An antibody Fv against an acidic face of bacterial leucyl-tRNA synthetase

This site on bacterial leucyl-tRNA synthetase posed a problem of charge and water. Its helices and loops are crowded with glutamate and aspartate, mixed with a few basic and nonpolar side chains, and a binder covering them has to make up for the hydration they lose. All structures and binding effects described here came from computation rather than measurement.

Target sequence: MNQEIREYIESQTIDFKEILLRLAQIIDENLPEAESKIWHRHPVWFLEGNPTVGFSIQKPGVRLMFWSGADFGEKALNVLGKKFKDASIFYQHVSEIDQEDLARWLEKSRSIQWDYKNIVKRKGELVRLR

Starting Fv: VH: QVQLQESGPGLVKPSETLSLTCTVSGFINTKAFLHWVRQAPGKGLEWLGVIFYETQPFYNTPFTSRLTISVDTSKNQFSLKLSSVTAADTAVYYCARNTVREKIHWGQGTLVTVSS VL: EIVLTQSPDFQSVTPKEKVTITCRASQSVGNSIHWYQQKPDQSPKLLIKHDDERASGIPSRFSGSGSGTDFTLTINSLEAEDAATYYCQQRHGDPRTFGQGTKLEIK

Computed backbone of the complex, before any changes:
Amino acid sequence: MNQEIREYIESQTIDFKEILLRLAQIIDENLPEAESKIWHRHPVWFLEGNPTVGFSIQKPGVRLMFWSGADFGEKALNVLGKKFKDASIFYQHVSEIDQEDLARWLEKSRSIQWDYKNIVKRKGELVRLR
Amino acid sequence: QVQLQESGPGLVKPSETLSLTCTVSGFINTKAFLHWVRQAPGKGLEWLGVIFYETQPFYNTPFTSRLTISVDTSKNQFSLKLSSVTAADTAVYYCARNTVREKIHWGQGTLVTVSS
Amino acid sequence: EIVLTQSPDFQSVTPKEKVTITCRASQSVGNSIHWYQQKPDQSPKLLIKHDDERASGIPSRFSGSGSGTDFTLTINSLEAEDAATYYCQQRHGDPRTFGQGTKLEIK
């Protein structure tokens, strides 16, 4: 696990720490090729420089977000971005994390990618990368 | 095609450890979910736990103190050990396997009786 | 723990009829209800995943619906081979639990 992300997780309350630790472990196991860092104050995993999956703490709980998740065809990713292709799920307890669902979403994230890396270069236009 | 077969003793004495092996034939995918489920005679299904490849297993909470699931990829096998058994552990035990791309496949089940 | 209550426990049905089986959760379970069919002396068979998604190879006469706490499995035109016990399962909470089962018999 990336050290910055571990430090971020260890700084949280015990209930959120359990959720975040489990998410990071599953993401690392299923996307070992991803580069990860703290980006805009939250843990984010990148595939070839493109932001792919990340999480943050918000009032409803821990938000897990896939930057291209709107195209996964996954009903559980039910918090959709209005302008972009992101999709999210909120967790309030570690037991809510379904490892089989998360593994499937992470696999889809390899083959379904919108080009967020170049969005500023394209003046806000989001195009399909693959 | 993936096929699963449970094996182990059909009779186990109370307080001993129930030990089962599931042999997976065909190509074993290194990123597989490997499950144990049981069914007491005339009763419903009970999920025991799962292991994703060689990672840490996840056990249903009632079993966390007694259950061990492990995998041996060199033999295409995964196993269940349930310690300190009682008559309440008498059941048909099923193994099952899926991946993110493959639907779940079940073994045919093996009856284990806990009796003196 | 999340209790799943199925209804009915047992039903005797005629071929070609529509059959509805319900599953009520003791709390909201999100998109986590899966349905299984089990014939006598056989292993379980996954029918429906994530409330309403048919598993690969499952006939279109099987469908799932529902949300929150109330879920249904529907068999739109019952075949004789559909005689079995049906279970719902939730994967939202720990422990993962099954309903008590619904046995369908053919008249």

Numbering runs sequentially along each chain, not by an antibody scheme, and binder residues are marked VH or VL. In the starting model, VL R91 paired with target D98 and E100, VL R96 with E100, and VL D52 with K75. VH F33 and VH V100 rested against the helix carrying target A103. Each variant was built on the best design so far, the template, and compared with it.

The first variant was VH E54D + VL H92R. The glutamate, in CDR-H2, had no lasting target contact, while the histidine, in CDR-L3, lay against target E96. There was reason to expect stronger binding, and this became the template. VL R92 kept the packing and added a salt bridge to E96, and VL N31 gained contact with target A76. VH D54 stayed unengaged, so the new charge pair was the likelier cause, although the mutations were not separated.

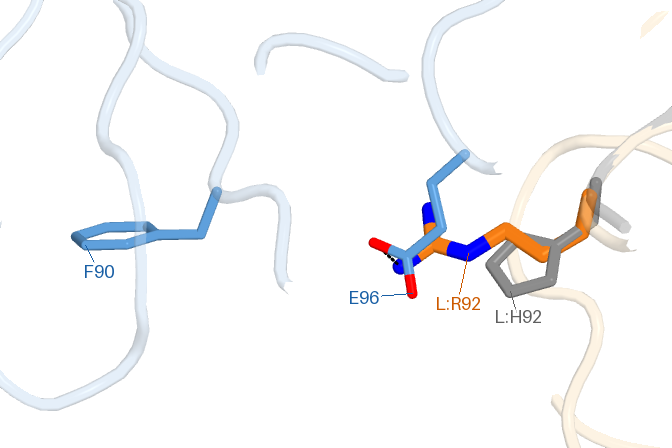
VL H92R beside target F90 and E96, with the old side chain gray, the new one orange and target residues blue. Throughout, dashed lines are the polar contacts of just the one model drawn; the text counts only contacts that most of the models share.

VH R101E + VL R91Y replaced two arginines, the first bridging from CDR-H3 to target E107, the second from CDR-L3 to target D98 and E100. The computed call was greatly weakened binding, and the template stayed. No reliable pose emerged, but removing both cations and adding a carboxylate would plausibly be costly against an acidic surface.

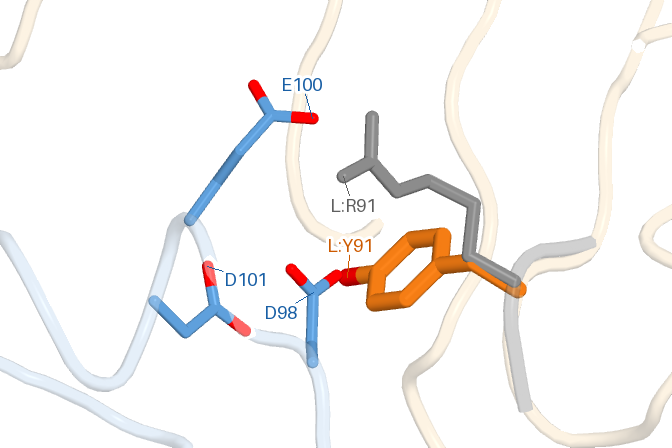
VL R91Y, overlaid on the template's pose, with target D98, E100 and D101.

In VH F58N + VL R91H + VL R92N, the phenylalanine had only grazed target R22, whereas the arginines had paired with target D98, E100 and E96. The variant was flagged for a large predicted affinity loss and dropped. It could not be placed with confidence. Histidine and asparagine, shorter and largely neutral, probably could not replace those salt bridges.

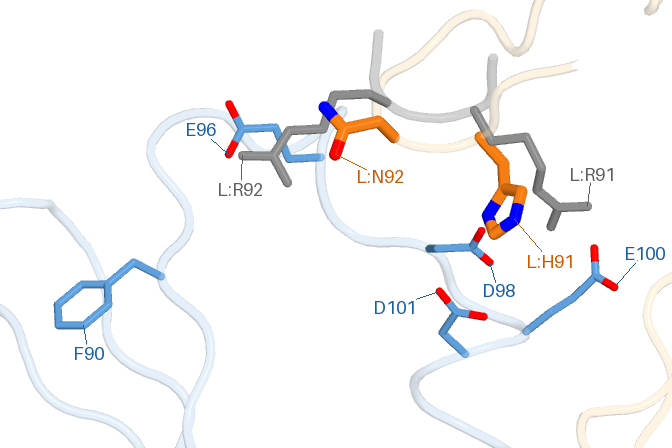
VL R91H + VL R92N, overlaid on the template's pose, with target F90, E96, D98, E100 and D101.

VH T55K + VH V100L enlarged a CDR-H2 threonine touching target E29 and a CDR-H3 valine nestled against target A103, R104 and E107. Binding was expected to be far weaker, and neither mutation was kept. With no dependable pose, crowding at either position was only a guess. Putting a lysine near a glutamate had evidently guaranteed nothing.

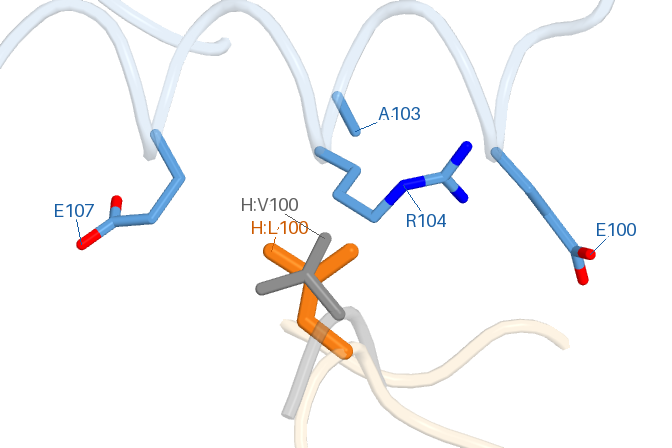
VH V100L with target E100, A103, R104 and E107.

VH R101H + VL R96K changed the arginine paired with target E107 and a CDR-L3 arginine that, in this template, only brushed target D98 and E100. The prediction was much weaker binding, so the template stood. The binding geometry was uncertain. Losing the E107 bridge may have mattered, but the lysine could have contributed too.

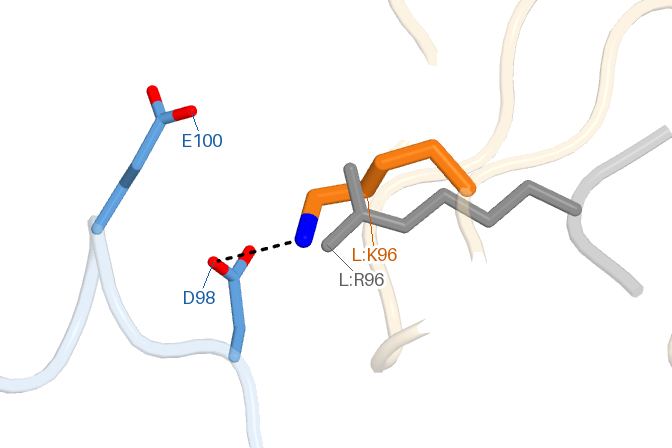
VL R96K with target D98 and E100.

VH Y53F + VL R91L took the hydroxyl from a CDR-H2 tyrosine with no steady partner and put leucine where arginine had met target D98 and E100. A large affinity loss was predicted, and the pair was discarded. No convincing complex formed in the model. I suspected the leucine, which offers nothing to two carboxylates.

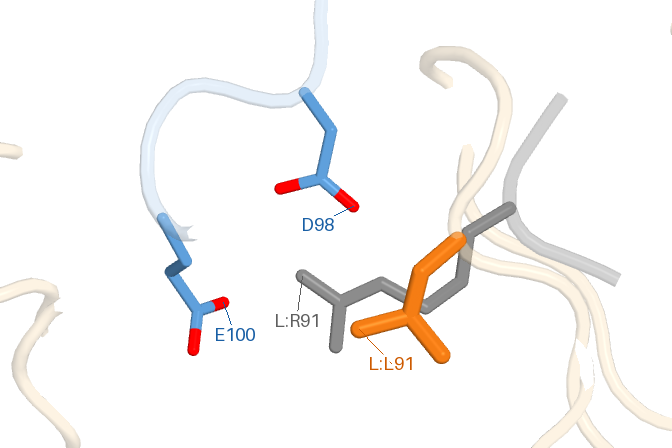
VL R91L, overlaid on the template's pose, with target D98 and E100.

VH Y53N changed that same unengaged tyrosine alone. Binding was expected to be about the same, and the template was retained. The asparagine just reached target E29, while VH F52 settled against target E29 and N30. The ring at VH 53 therefore seemed dispensable.

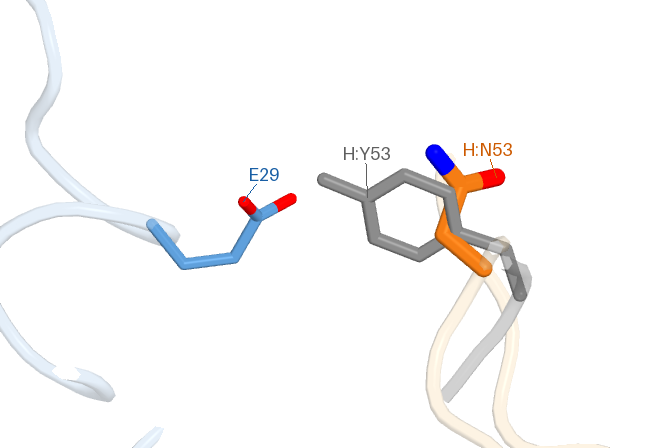
VH Y53N with target E29.

VH F33E + VH V100Y altered the CDR-H1 phenylalanine lying on target Q99, E100 and A103, and the valine lying on target A103, R104 and E107. Computed binding fell sharply, and the variant was set aside. There was no trustworthy pose to inspect. A carboxylate near E100 could have been repelled, and the tyrosine might have fitted poorly.

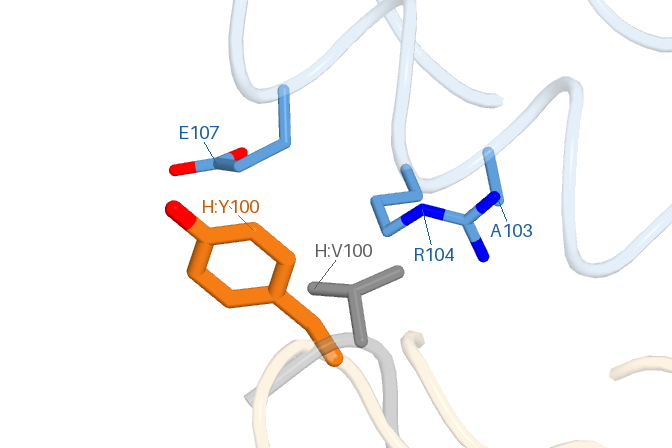
VH V100Y, overlaid on the template's pose, with target A103, R104 and E107.

VL R91K, on its own, preserved the positive charge facing target D98 and E100. It drew a prediction of severe affinity loss and was rejected. Even this conservative mutation left no well-defined pose, suggesting that charge alone was insufficient. Arginine's longer reach and flat guanidinium, able to hydrogen-bond in several directions, probably mattered. That would also fit the variants carrying tyrosine, histidine or leucine here.

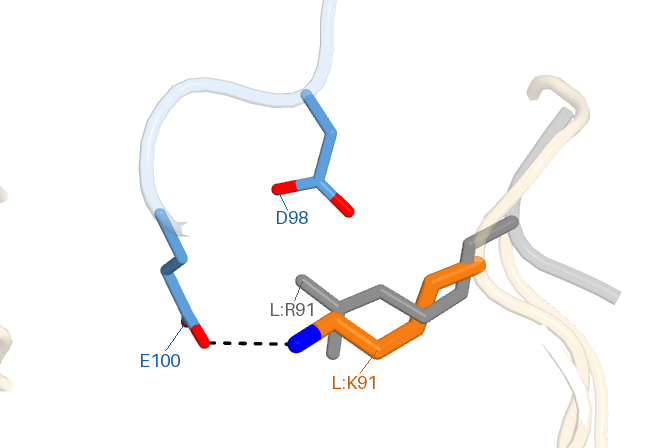
VL R91K with target D98 and E100.

VL D51E + VL R92S lengthened a CDR-L2 aspartate in glancing contact with target K75 and removed the arginine paired with target E96. There was reason to expect far weaker binding, so the template was unchanged. The lost bridge was a plausible cause, but without a reliable pose or separate mutations I could not assign blame.

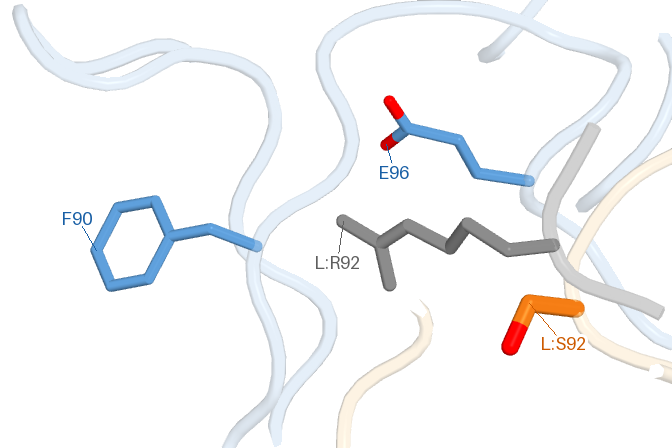
VL R92S, overlaid on the template's pose, with target F90 and E96.

In VH Q56S + VL D94N + VL P95I, only the aspartate had made steady contact, against target S95. The computed call was improved binding, and all three were carried forward. VL N94 hydrogen-bonded to the backbone of target I97 and Q99, while the other two stayed unengaged. VL R96 gained a bridge to target D98, and VL R91 one to target D101, though it also neared the like-charged target R104. Contacts were lost between VH F33 and target A103, VH T55 and target E29, and VL H50 and target D101. Removing a negative charge and a proline may together have let CDR-L3 seat better.

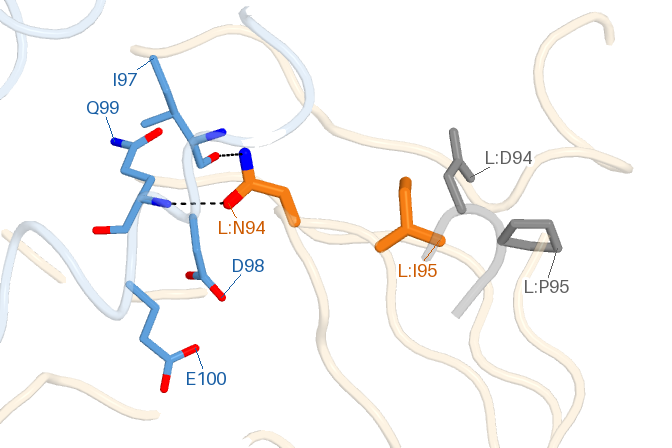
VL D94N + VL P95I with target I97, D98, Q99 and E100, the old binder overlaid on the new pose.

VH V100Y was then tried alone, replacing the valine against target A103, R104 and E107. It was flagged for a predicted affinity loss and not kept. The tyrosine still touched A103 and E107 but lost R104, suggesting that a compact, branched side chain fitted this helical surface better.

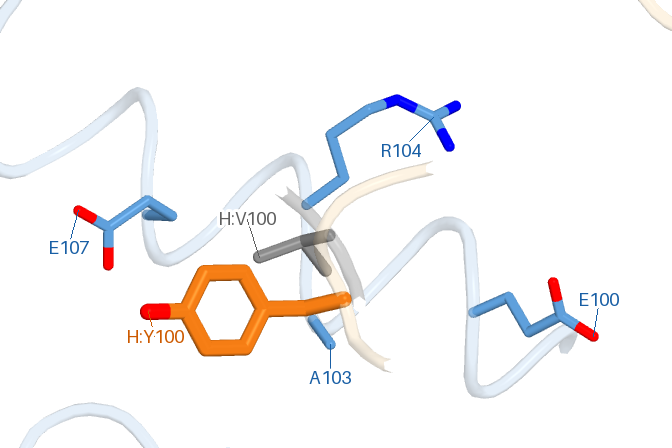
VH V100Y with target E100, A103, R104 and E107.

VL G30R added a side chain to a CDR-L1 glycine with no stable target contact. Binding was expected to strengthen, and this became the template. The arginine lay against target I89, hydrogen-bonded to the F90 backbone and paired with E96. These gains, using both its aliphatic stem and its charged tip, apparently outweighed the loss of VL N94's hydrogen bond to target I97.

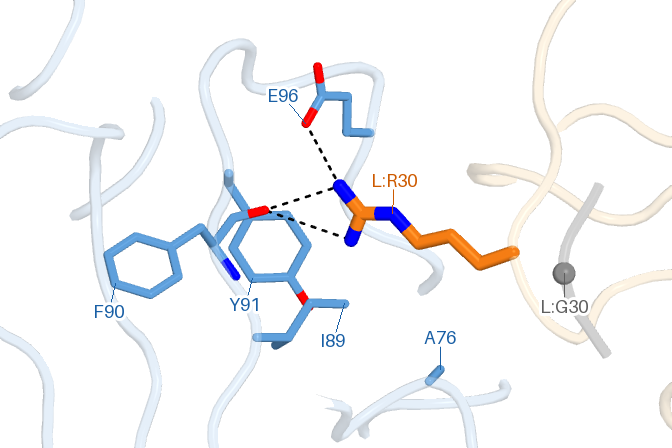
VL G30R with target A76, I89, F90, Y91 and E96.

VH N98I + VL R92H replaced a CDR-H3 asparagine hydrogen-bonded to target E100 and restored histidine where arginine had bridged to target E96. Predicted binding improved, and both mutations were kept. VH I98 only skimmed E100 and VL H92 only skimmed target S95, so their own contacts did not explain the gain. Elsewhere, VH F33 gained packing on target Q99 and A103, and VH H35 took up a hydrogen bond to E100. Perhaps VH had settled more closely, while VL R30 had made a second arginine at E96 unnecessary.

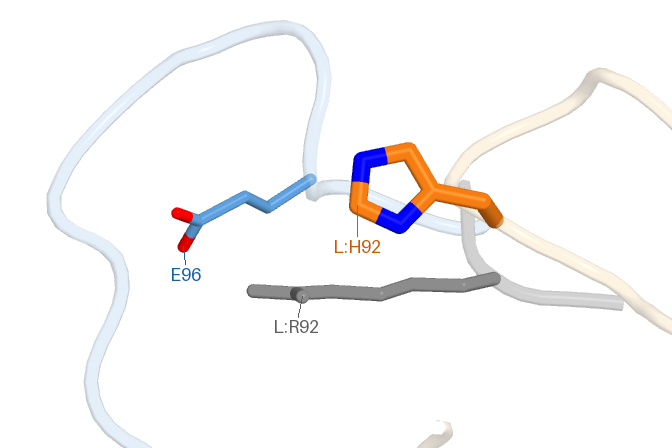
VL R92H with target E96.

That variant was the best overall, with a confidently modelled interface and far better predicted binding than the start. Its net mutations were VH E54D + VH Q56S + VH N98I + VL G30R + VL D94N + VL P95I.

Final Fv: VH: QVQLQESGPGLVKPSETLSLTCTVSGFINTKAFLHWVRQAPGKGLEWLGVIFYDTSPFYNTPFTSRLTISVDTSKNQFSLKLSSVTAADTAVYYCARITVREKIHWGQGTLVTVSS VL: EIVLTQSPDFQSVTPKEKVTITCRASQSVRNSIHWYQQKPDQSPKLLIKHDDERASGIPSRFSGSGSGTDFTLTINSLEAEDAATYYCQQRHGNIRTFGQGTKLEIK

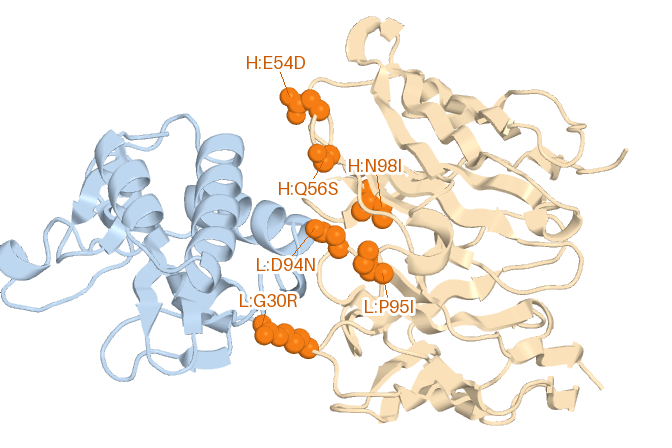
The final complex, with the target pale blue, the binder pale orange and side chains differing from the start as orange spheres.

The predictions favored arginines facing the target's acids: VL R91 at D98 and D101, VL R96 at D98 and E100, VL R30 at E96 and the neighboring strand, and VH R101 at E107. Single mutations supported this at VL 91 and VL 30, whereas arginine at VL 92 proved replaceable in the final background. The target's basic residues took carboxylates, VL D51 and VL D52 at K75 and VH E102 at R104. The favored design also kept an aromatic ring at VH 33 and a compact valine at VH 100 against the helix, with a neutral amide at VL 94 meeting the target backbone. The predictions argued against replacing VL R91, even with lysine, and against bulk at VH 100. Less directly, since these came in combinations, they disfavored losing VH R101 or putting an acid at VH 33.